# A nanobody against a bacterial core-binding domain protein

The surface covered in this study belonged to a bacterial core-binding (CB) domain-containing protein. It was mostly helical, with acidic side chains set among aromatic rings and small alanine and glycine residues. Neighbouring loops added both polar and hydrophobic groups.

Target sequence: MKPTEDWIKDWRYGVDPNLEKSVSEGLIEIFKDFWLWANLDTKSKSTQQRYSAALHALGGYLIEQIGNSTIYSGTTQDFLAGYIDAGEGPLIYQDNEGWQNELDTVCRKLYKYLGSQC

Starting nanobody sequence: QLQLVESGGGLVQAGGSLRLSCTASGSVDAMGWFRQGPGKEREFVASILVKTGFTYYADSVKGRFTISRDNAKNTLYLQMNSLKSEDTAVYYCAASDHWNFPYRVDHWGKGTRVTVSS

Backbone model:
Amino acid sequence: MKPTEDWIKDWRYGVDPNLEKSVSEGLIEIFKDFWLWANLDTKSKSTQQRYSAALHALGGYLIEQIGNSTIYSGTTQDFLAGYIDAGEGPLIYQDNEGWQNELDTVCRKLYKYLGSQC
Amino acid sequence: QLQLVESGGGLVQAGGSLRLSCTASGSVDAMGWFRQGPGKEREFVASILVKTGFTYYADSVKGRFTISRDNAKNTLYLQMNSLKSEDTAVYYCAASDHWNFPYRVDHWGKGTRVTVSS
Repeated sequence: MKPTEDWIKDWRYGVDPNLEKSVSEGLIEIFKDFWLWANLDTKSKSTQQRYSAALHALGGYLIEQIGNSTIYSGTTQDFLAGYIDAGEGPLIYQDNEGWQNELDTVCRKLYKYLGSQC
Repeated sequence: QLQLVESGGGLVQAGGSLRLSCTASGSVDAMGWFRQGPGKEREFVASILVKTGFTYYADSVKGRFTISRDNAKNTLYLQMNSLKSEDTAVYYCAASDHWNFPYRVDHWGKGTRVTVSS
């Protein structure tokens, strides 16, 4: 369940396949390093599942933003940070507050990780 | 129109096991199961992404139910173990043309009834 390159197969939007692939590869690298930083391999299966589900959904959402006429600039890390810097993740689970709260929690920890890499 | 055909429902004693099947008539990006118990709202049970095999489970079924897919047969399975009376429901196969299942369900099956007797 931890982040792998196979997740990219789900993150196709199709508007700009080359950029989507490049950004997806960058996101997976960040998510793998975050997984190690947060020691997620040592956590319960339930915790690992919550983190993997949140990161997978976040990646899919971000790739769609590329295709929705969002101007992509800067590094993949800068792009990611811009969607999670307000103490929450993007609204993905609008009909499920519990899942959205889990996403937001993971995004806050991810944002802390990104700040630790400066 | 995509067709989803469920099978495998029936009567089973508490503590028993049952396996549901769902065959899709065409390609989809995600498949899963919902259920609706007597007098209850339809609820998510489990899902799988077709390309990656990434799975997600409702808390109420984690550790007891296993979702899987045979890609060659385009067939989804739900292995249900340690069944409880609370699992009594009509089980619906569902599918999506998007990775964000279950929040985007594009196709529904007719349902198959599971009754767990005490």

Every structure and binding outcome here came from computation, not experiment. Residues were numbered sequentially along each chain, rather than by an antibody scheme. Each design was made from the best one so far, called the working design.

## The binder's CDR3 and CDR2 loops

The first design changed binder tryptophan 99 to tyrosine in CDR3, the third antigen-binding loop, and was predicted to destabilize the complex. The ring became smaller, but neither this variant nor the starting nanobody could be placed reliably on the target, so no contact explained the loss.

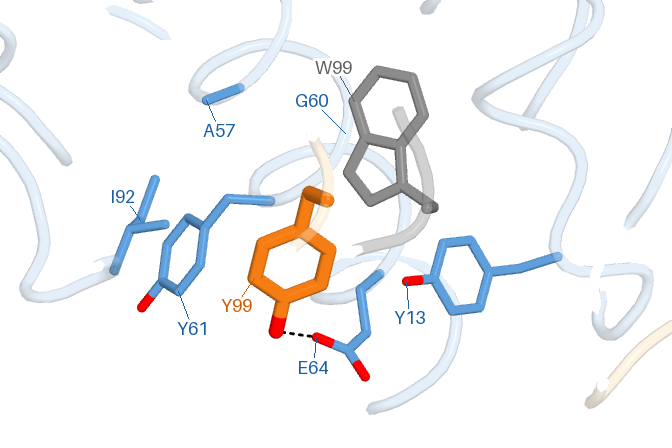
Tryptophan 99 to tyrosine (old side chain gray, new orange), with the old binder laid onto the new pose near target Tyr61, Glu64 and Ile92 (blue). The close-ups each come from a single predicted structure, whose polar contacts are dashed; the text goes by what most predictions agree on, which may be fewer bonds.

Next door, histidine 98 to lysine was also predicted to destabilize the complex. A ring gave way to a flexible, positively charged chain, whose partners could not be assigned in so uncertain a model.

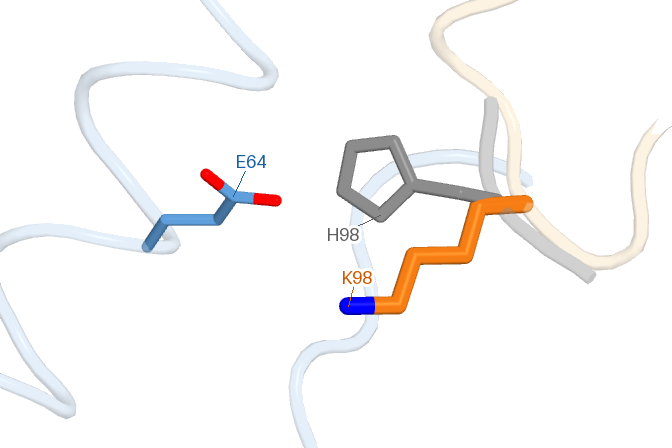
Histidine 98 to lysine, beside target Glu64.

In CDR2, threonine 52 to lysine brought a predicted destabilization. The mutation added both length and charge, and without a dependable pose neither could be blamed.

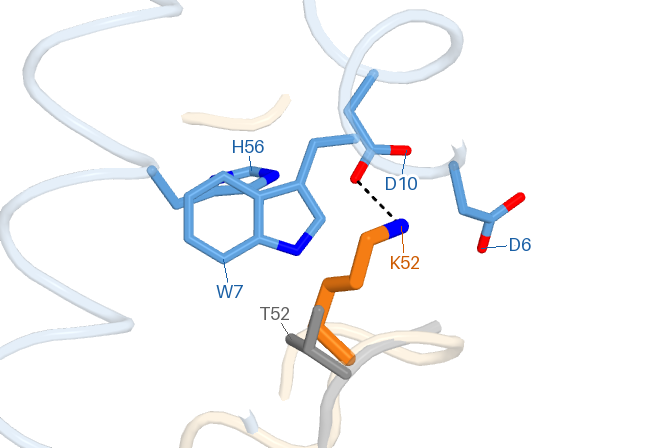
Threonine 52 to lysine, with the old binder superposed, near target Asp6, Trp7, Asp10 and His56.

Reversing a charge with lysine 51 to aspartate was predicted to destabilize the complex. An added acid might suit an acidic surface poorly, but the binder's placement was too doubtful to confirm this.

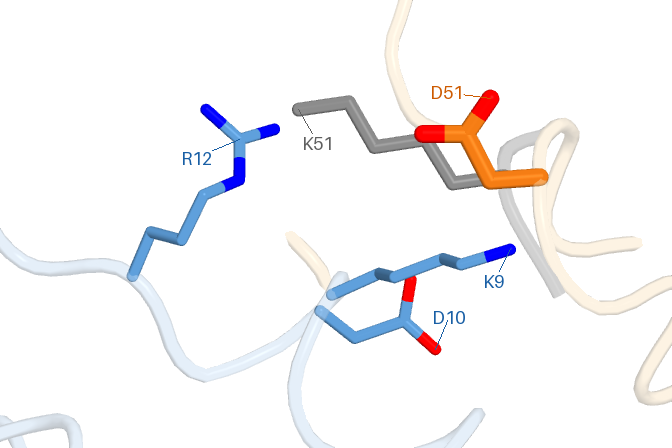
Lysine 51 to aspartate, near target Lys9, Asp10 and Arg12.

For phenylalanine 54 to aspartate, further along CDR2, the prediction was again destabilization. Trading a hydrophobic ring for a short acid left the pose unresolved and the cause unknown.

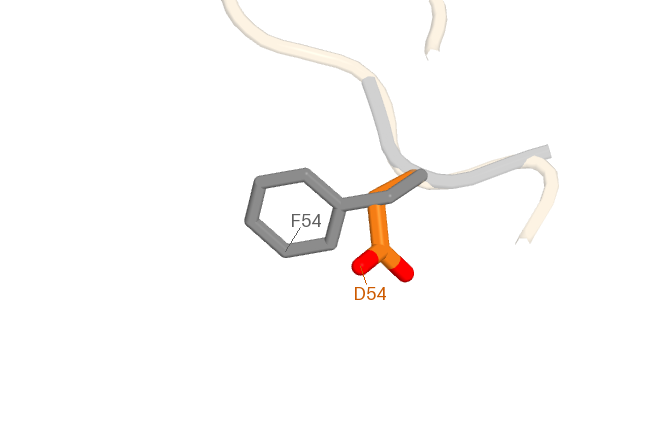
Phenylalanine 54 to aspartate, with the old binder superposed and no target residue near enough to draw.

Threonine 55 to isoleucine left predicted stability essentially unchanged. The variant did adopt a defined pose, with the Ile55 backbone hydrogen-bonded to target Gln49, although that bond did not involve the new side chain. The mutation was not kept.

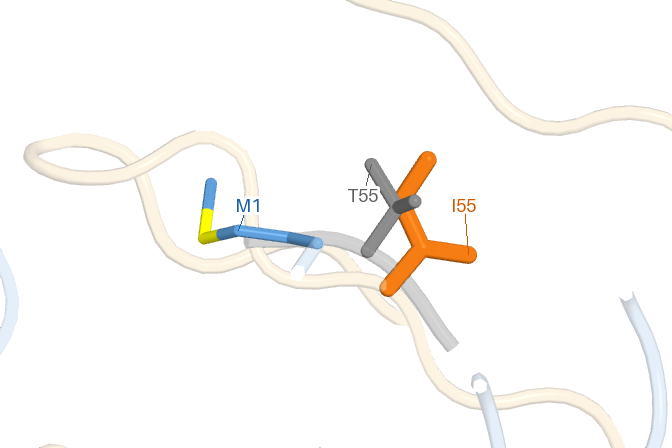
Threonine 55 to isoleucine, with target Met1.

Pairing leucine 49 to methionine in CDR2 with tyrosine 103 to arginine in CDR3 was predicted to be roughly neutral. Contacts were uncertain before and after, and the two effects could not be separated. The starting nanobody remained the working design.

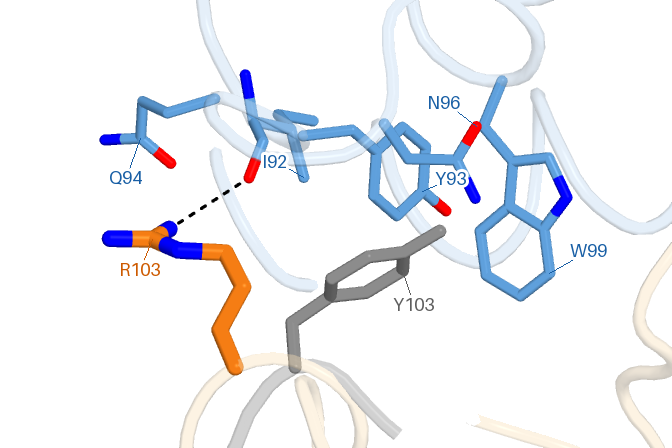
Tyrosine 103 to arginine, near target Ile92, Tyr93 and Gln94.

## The target's central helix

Phenylalanine 54 to serine was predicted to stabilize the complex. Where the parent had no reliable placement, Ser54 now hydrogen-bonded to the backbone of target Gln49 and rested against target Ala53. Since aspartate had fared poorly here, removing bulk was apparently not enough, and a small, neutral hydroxyl probably suited the close approach to the helix. This became the working design.

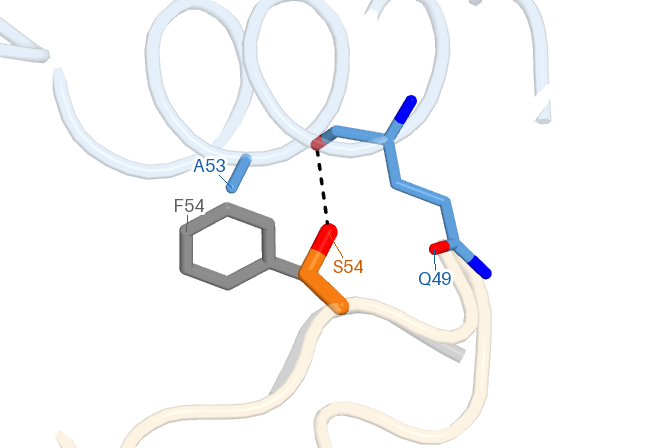
Phenylalanine 54 to serine, with the old binder superposed, beside target Gln49 and Ala53.

On this background, binder tryptophan 99 to tyrosine was predicted to destabilize the complex severely. The indole had lain against target Trp11, Ala57, Gly60, Tyr61, Glu64 and Ile92 and hydrogen-bonded to Glu64; with tyrosine, the pose became uncertain. Alanine and glycine leave a shallow hollow on a helix, which a double ring plausibly covered better than a single one.

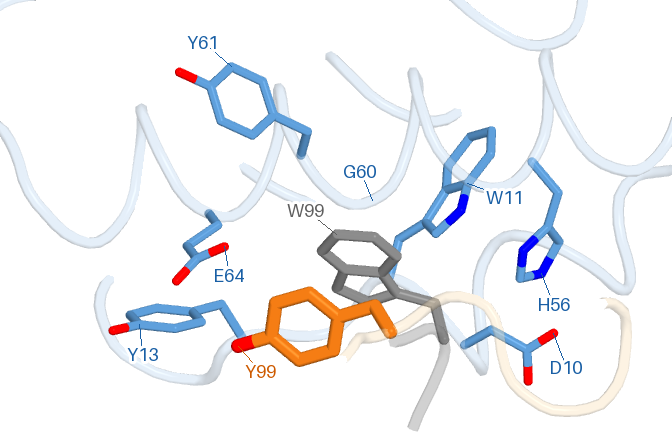
Tryptophan 99 to tyrosine, near target Trp11, Gly60, Tyr61 and Glu64.

Just beyond CDR2, tyrosine 56 to asparagine caused a large predicted destabilization. Binder Tyr56 had leaned on the target's own Trp99, and the variant had no trustworthy placement. A short amide presumably could not replace that aromatic surface.

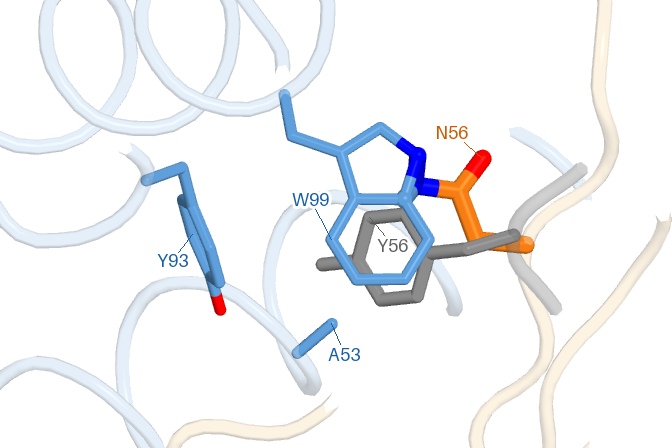
Tyrosine 56 to asparagine, near target Ala53, Tyr93 and Trp99.

## The target's acidic flanks

In CDR1, aspartate 29 to asparagine was predicted to stabilize the complex. Binder Asp29 had pressed against target Asp10, bringing negative charges together. Asparagine, similar in shape but neutral, kept the contact and probably relieved the repulsion. Asn29 joined Ser54 in the working design.

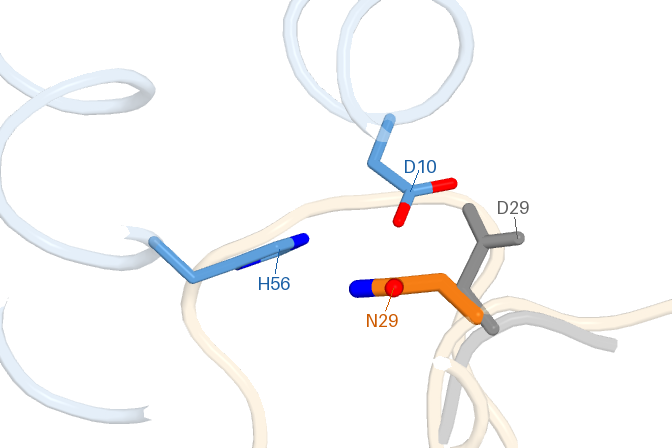
Aspartate 29 to asparagine, beside target Asp10 and His56.

Tyrosine 103 to aspartate was predicted to be strongly destabilizing. The ring had rested on target loop residues Tyr93 and Asp95, whereas aspartate only grazed target Ile92. The likely cost was lost packing, perhaps compounded by a negative charge near an acidic loop.

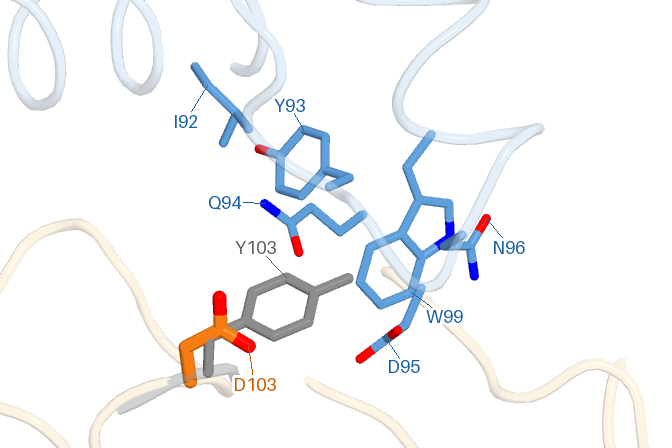
Tyrosine 103 to aspartate, near target Ile92, Tyr93 and Asp95.

## Across the target's helical face

Combining serine 54 to phenylalanine with tryptophan 99 to tyrosine was predicted to destabilize the complex greatly. In the working design, Ser54 had touched target Gln49 and Ala53, while binder Trp99 covered target Ala57, Gly60, Tyr61, Glu64 and Ile92. They also hydrogen-bonded to the target backbone, at Gln49 and Gly60 respectively. The double mutant could not be positioned with confidence, and this design alone could not apportion the loss.

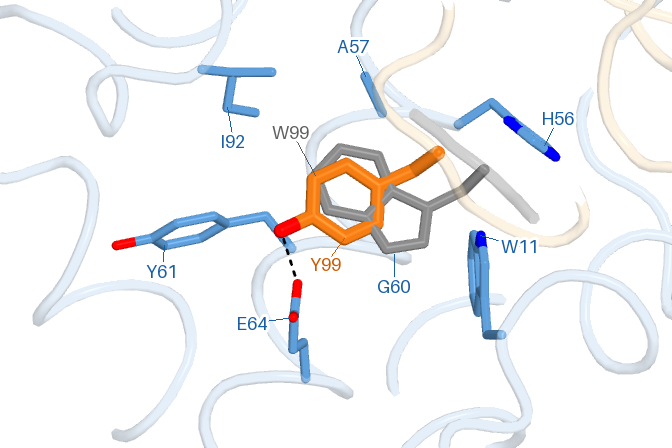
Tryptophan 99 to tyrosine, near target Ala57, Gly60, Tyr61 and Ile92.

Threonine 52 to serine together with tyrosine 103 to aspartate also gave a large predicted destabilization. Binder Thr52 had contacted target Trp7, Ser52 and His56. In a shifted pose, the new serine lay against target Asp6 and hydrogen-bonded to target Asp10 through both backbone and side chain. Binder Leu49 gained contact with target Asp10 as Asn29 lost it, binder Lys51 moved from target Asp6 and Trp7 to Lys9, and binder Tyr56 reached target Gln49.

Meanwhile, Asp103 still touched target Tyr93 but sat close to the like charge of target Asp95. Having been costly on its own, it was the likelier source of the loss.

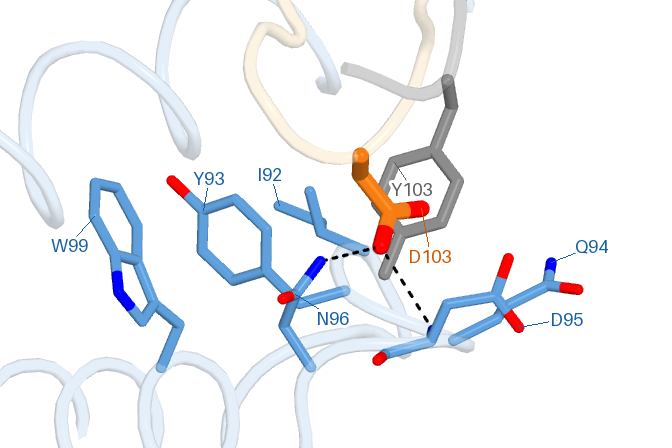
Tyrosine 103 to aspartate, near target Tyr93, Gln94 and Asp95.

By itself, serine 54 to phenylalanine was predicted to destabilize the complex sharply. It removed the hydroxyl that had bonded to the backbone of target Gln49, and the pose was no longer well defined. Asn29 evidently could not compensate.

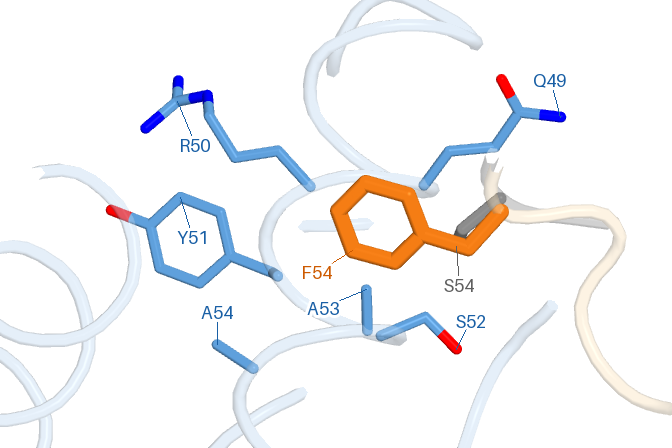
Serine 54 to phenylalanine, laid onto the earlier pose, near target Gln49, Ser52 and Ala53.

Binder tryptophan 99 to tyrosine, made alone, likewise produced a severe predicted destabilization. The indole's packing and its hydrogen bond to target Gly60 gave way to an unreliable pose. Either half of the earlier pairing at positions 54 and 99 was therefore enough for a large loss, and the working design stayed unchanged.

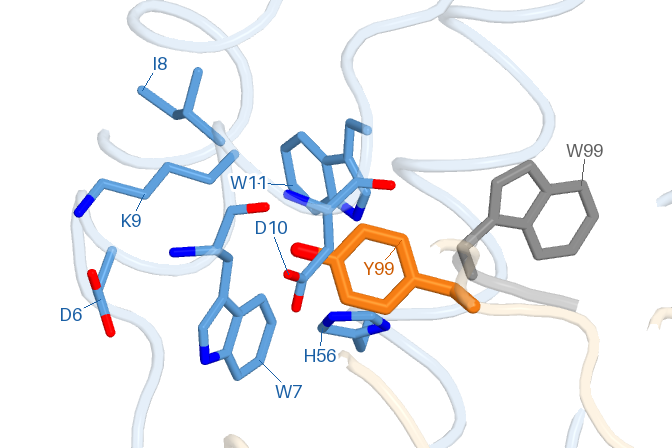
Tryptophan 99 to tyrosine, laid onto the earlier pose, near target Trp7, Asp10, Trp11 and His56.

## The target's N-terminal helix

Leucine 49 to phenylalanine with threonine 52 to serine was predicted to stabilize the complex greatly. Leu49 had touched only target His56, whereas the larger ring spanned both His56 and Asp10. Binder residue 52 left target Ser52 and His56, kept Trp7 and gained Asp6, while its backbone and hydroxyl hydrogen-bonded to target Asp10.

The pose shifted as well. Binder Asn29 exchanged packing against target Asp10 for a hydrogen bond to its backbone. Binder Lys51 left target Asp6 for Lys9, coming near the like charge of Arg12, and binder Phe44 lost touch with target Trp99.

Hydrogen-bond donors suit an exposed carboxylate, so better pairing with Asp10 was a plausible source of the gain. Neither mutation was tested alone, however, and neither could take sole credit. Both entered the working design.

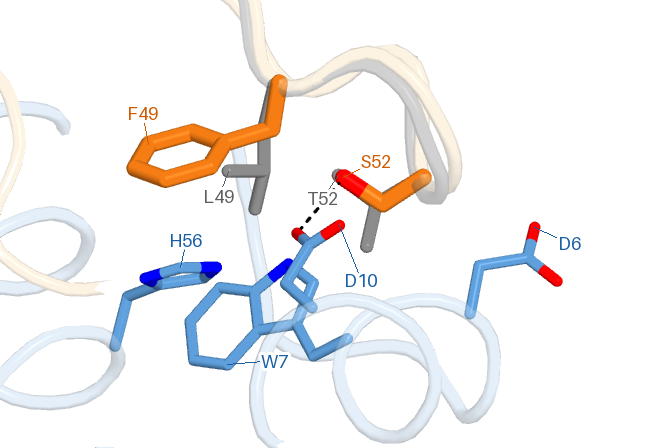
Threonine 52 to serine and leucine 49 to phenylalanine, with the old binder superposed, near target Asp6, Trp7, Asp10 and His56.

## The target loop around Asp95

In this setting, tyrosine 103 to aspartate was predicted to destabilize the complex. Tyrosine had packed against target Tyr93, Asp95 and Trp99 and hydrogen-bonded to the Asp95 backbone. Aspartate kept the Tyr93 contact and bonded to the backbone of target Gln94, while binder Phe44 regained target Trp99. These contacts apparently did not offset the smaller surface and the repulsion from Asp95.

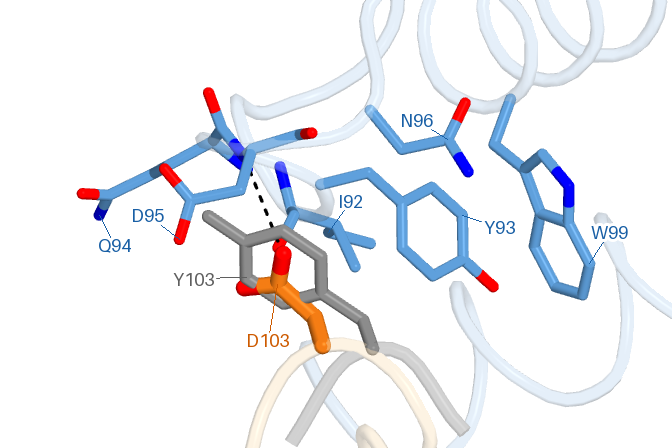
Tyrosine 103 to aspartate, near target Tyr93, Gln94, Asp95 and Trp99.

Serine 54 to phenylalanine combined with tyrosine 103 to aspartate was also predicted to be destabilizing. Ser54, which by now hydrogen-bonded to target Trp7, gave way to a ring lying against target Trp7, Ser52, Ala53 and His56. Asp103 again kept target Tyr93 but faced the charge of Asp95, and binder Phe44 regained target Trp99.

Elsewhere, binder Asn29 lost its bond to the backbone of target Asp10, and binder Tyr56 lost both its hydrogen bond and its packing with target Ser52. The added hydrophobic contact did not rescue the design, although the share of the loss due to Phe54 was unclear.

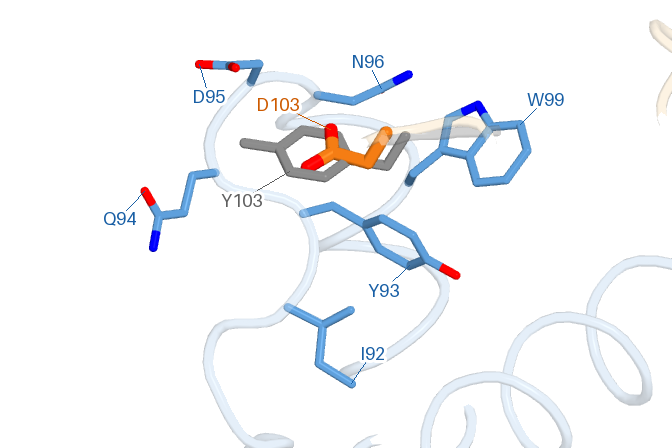
Tyrosine 103 to aspartate, beside target Tyr93, Asp95 and Asn96.

## The interface as a whole

The best design carried aspartate 29 to asparagine, leucine 49 to phenylalanine, threonine 52 to serine and phenylalanine 54 to serine. Its interface was modelled with confidence, and its complex was predicted to be far more stable than that of the starting nanobody.

Final sequence: QLQLVESGGGLVQAGGSLRLSCTASGSVNAMGWFRQGPGKEREFVASIFVKSGSTYYADSVKGRFTISRDNAKNTLYLQMNSLKSEDTAVYYCAASDHWNFPYRVDHWGKGTRVTVSS

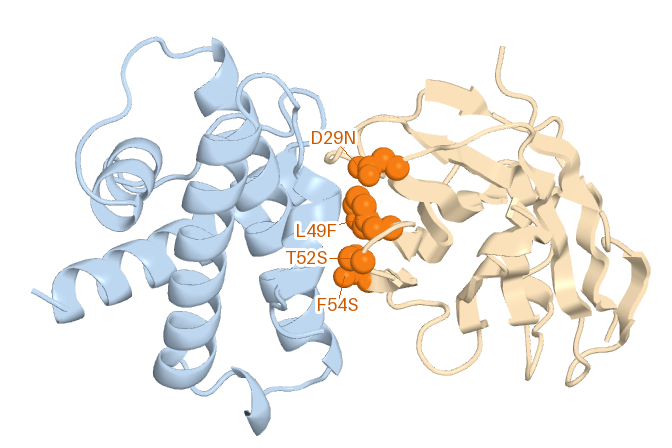
The whole final complex, with the target pale blue, the binder pale orange and side chains that differ from the start as orange spheres.

The predictions favored aromatic binder side chains at the main packing sites: tryptophan at 99 over target Ala57, Gly60, Tyr61 and Ile92, tyrosine at 103 against the target's Asp95 loop, and tyrosine at 56, which finally lay along target Gln49, Ser52 and Ala53. Hydrogen bonds from binder His98, Lys62 and the Tyr57 backbone reached target Glu64, Ser46 and Gln49, respectively.

Near target Trp7 and Asp10, they favored compact, neutral hydrogen-bonding groups: asparagine at binder position 29, serine at 54, and serine at 52 in partnership with phenylalanine at 49. They disfavored aspartate at binder positions 29, 54 and 103, phenylalanine at 54, and smaller replacements for Tyr56 or Trp99. On weaker evidence from uncertain poses, they also argued against aspartate at 51 and lysine at 52 or 98, suggesting that this acidic surface was better served by neutral donors and well-placed rings than by added charge.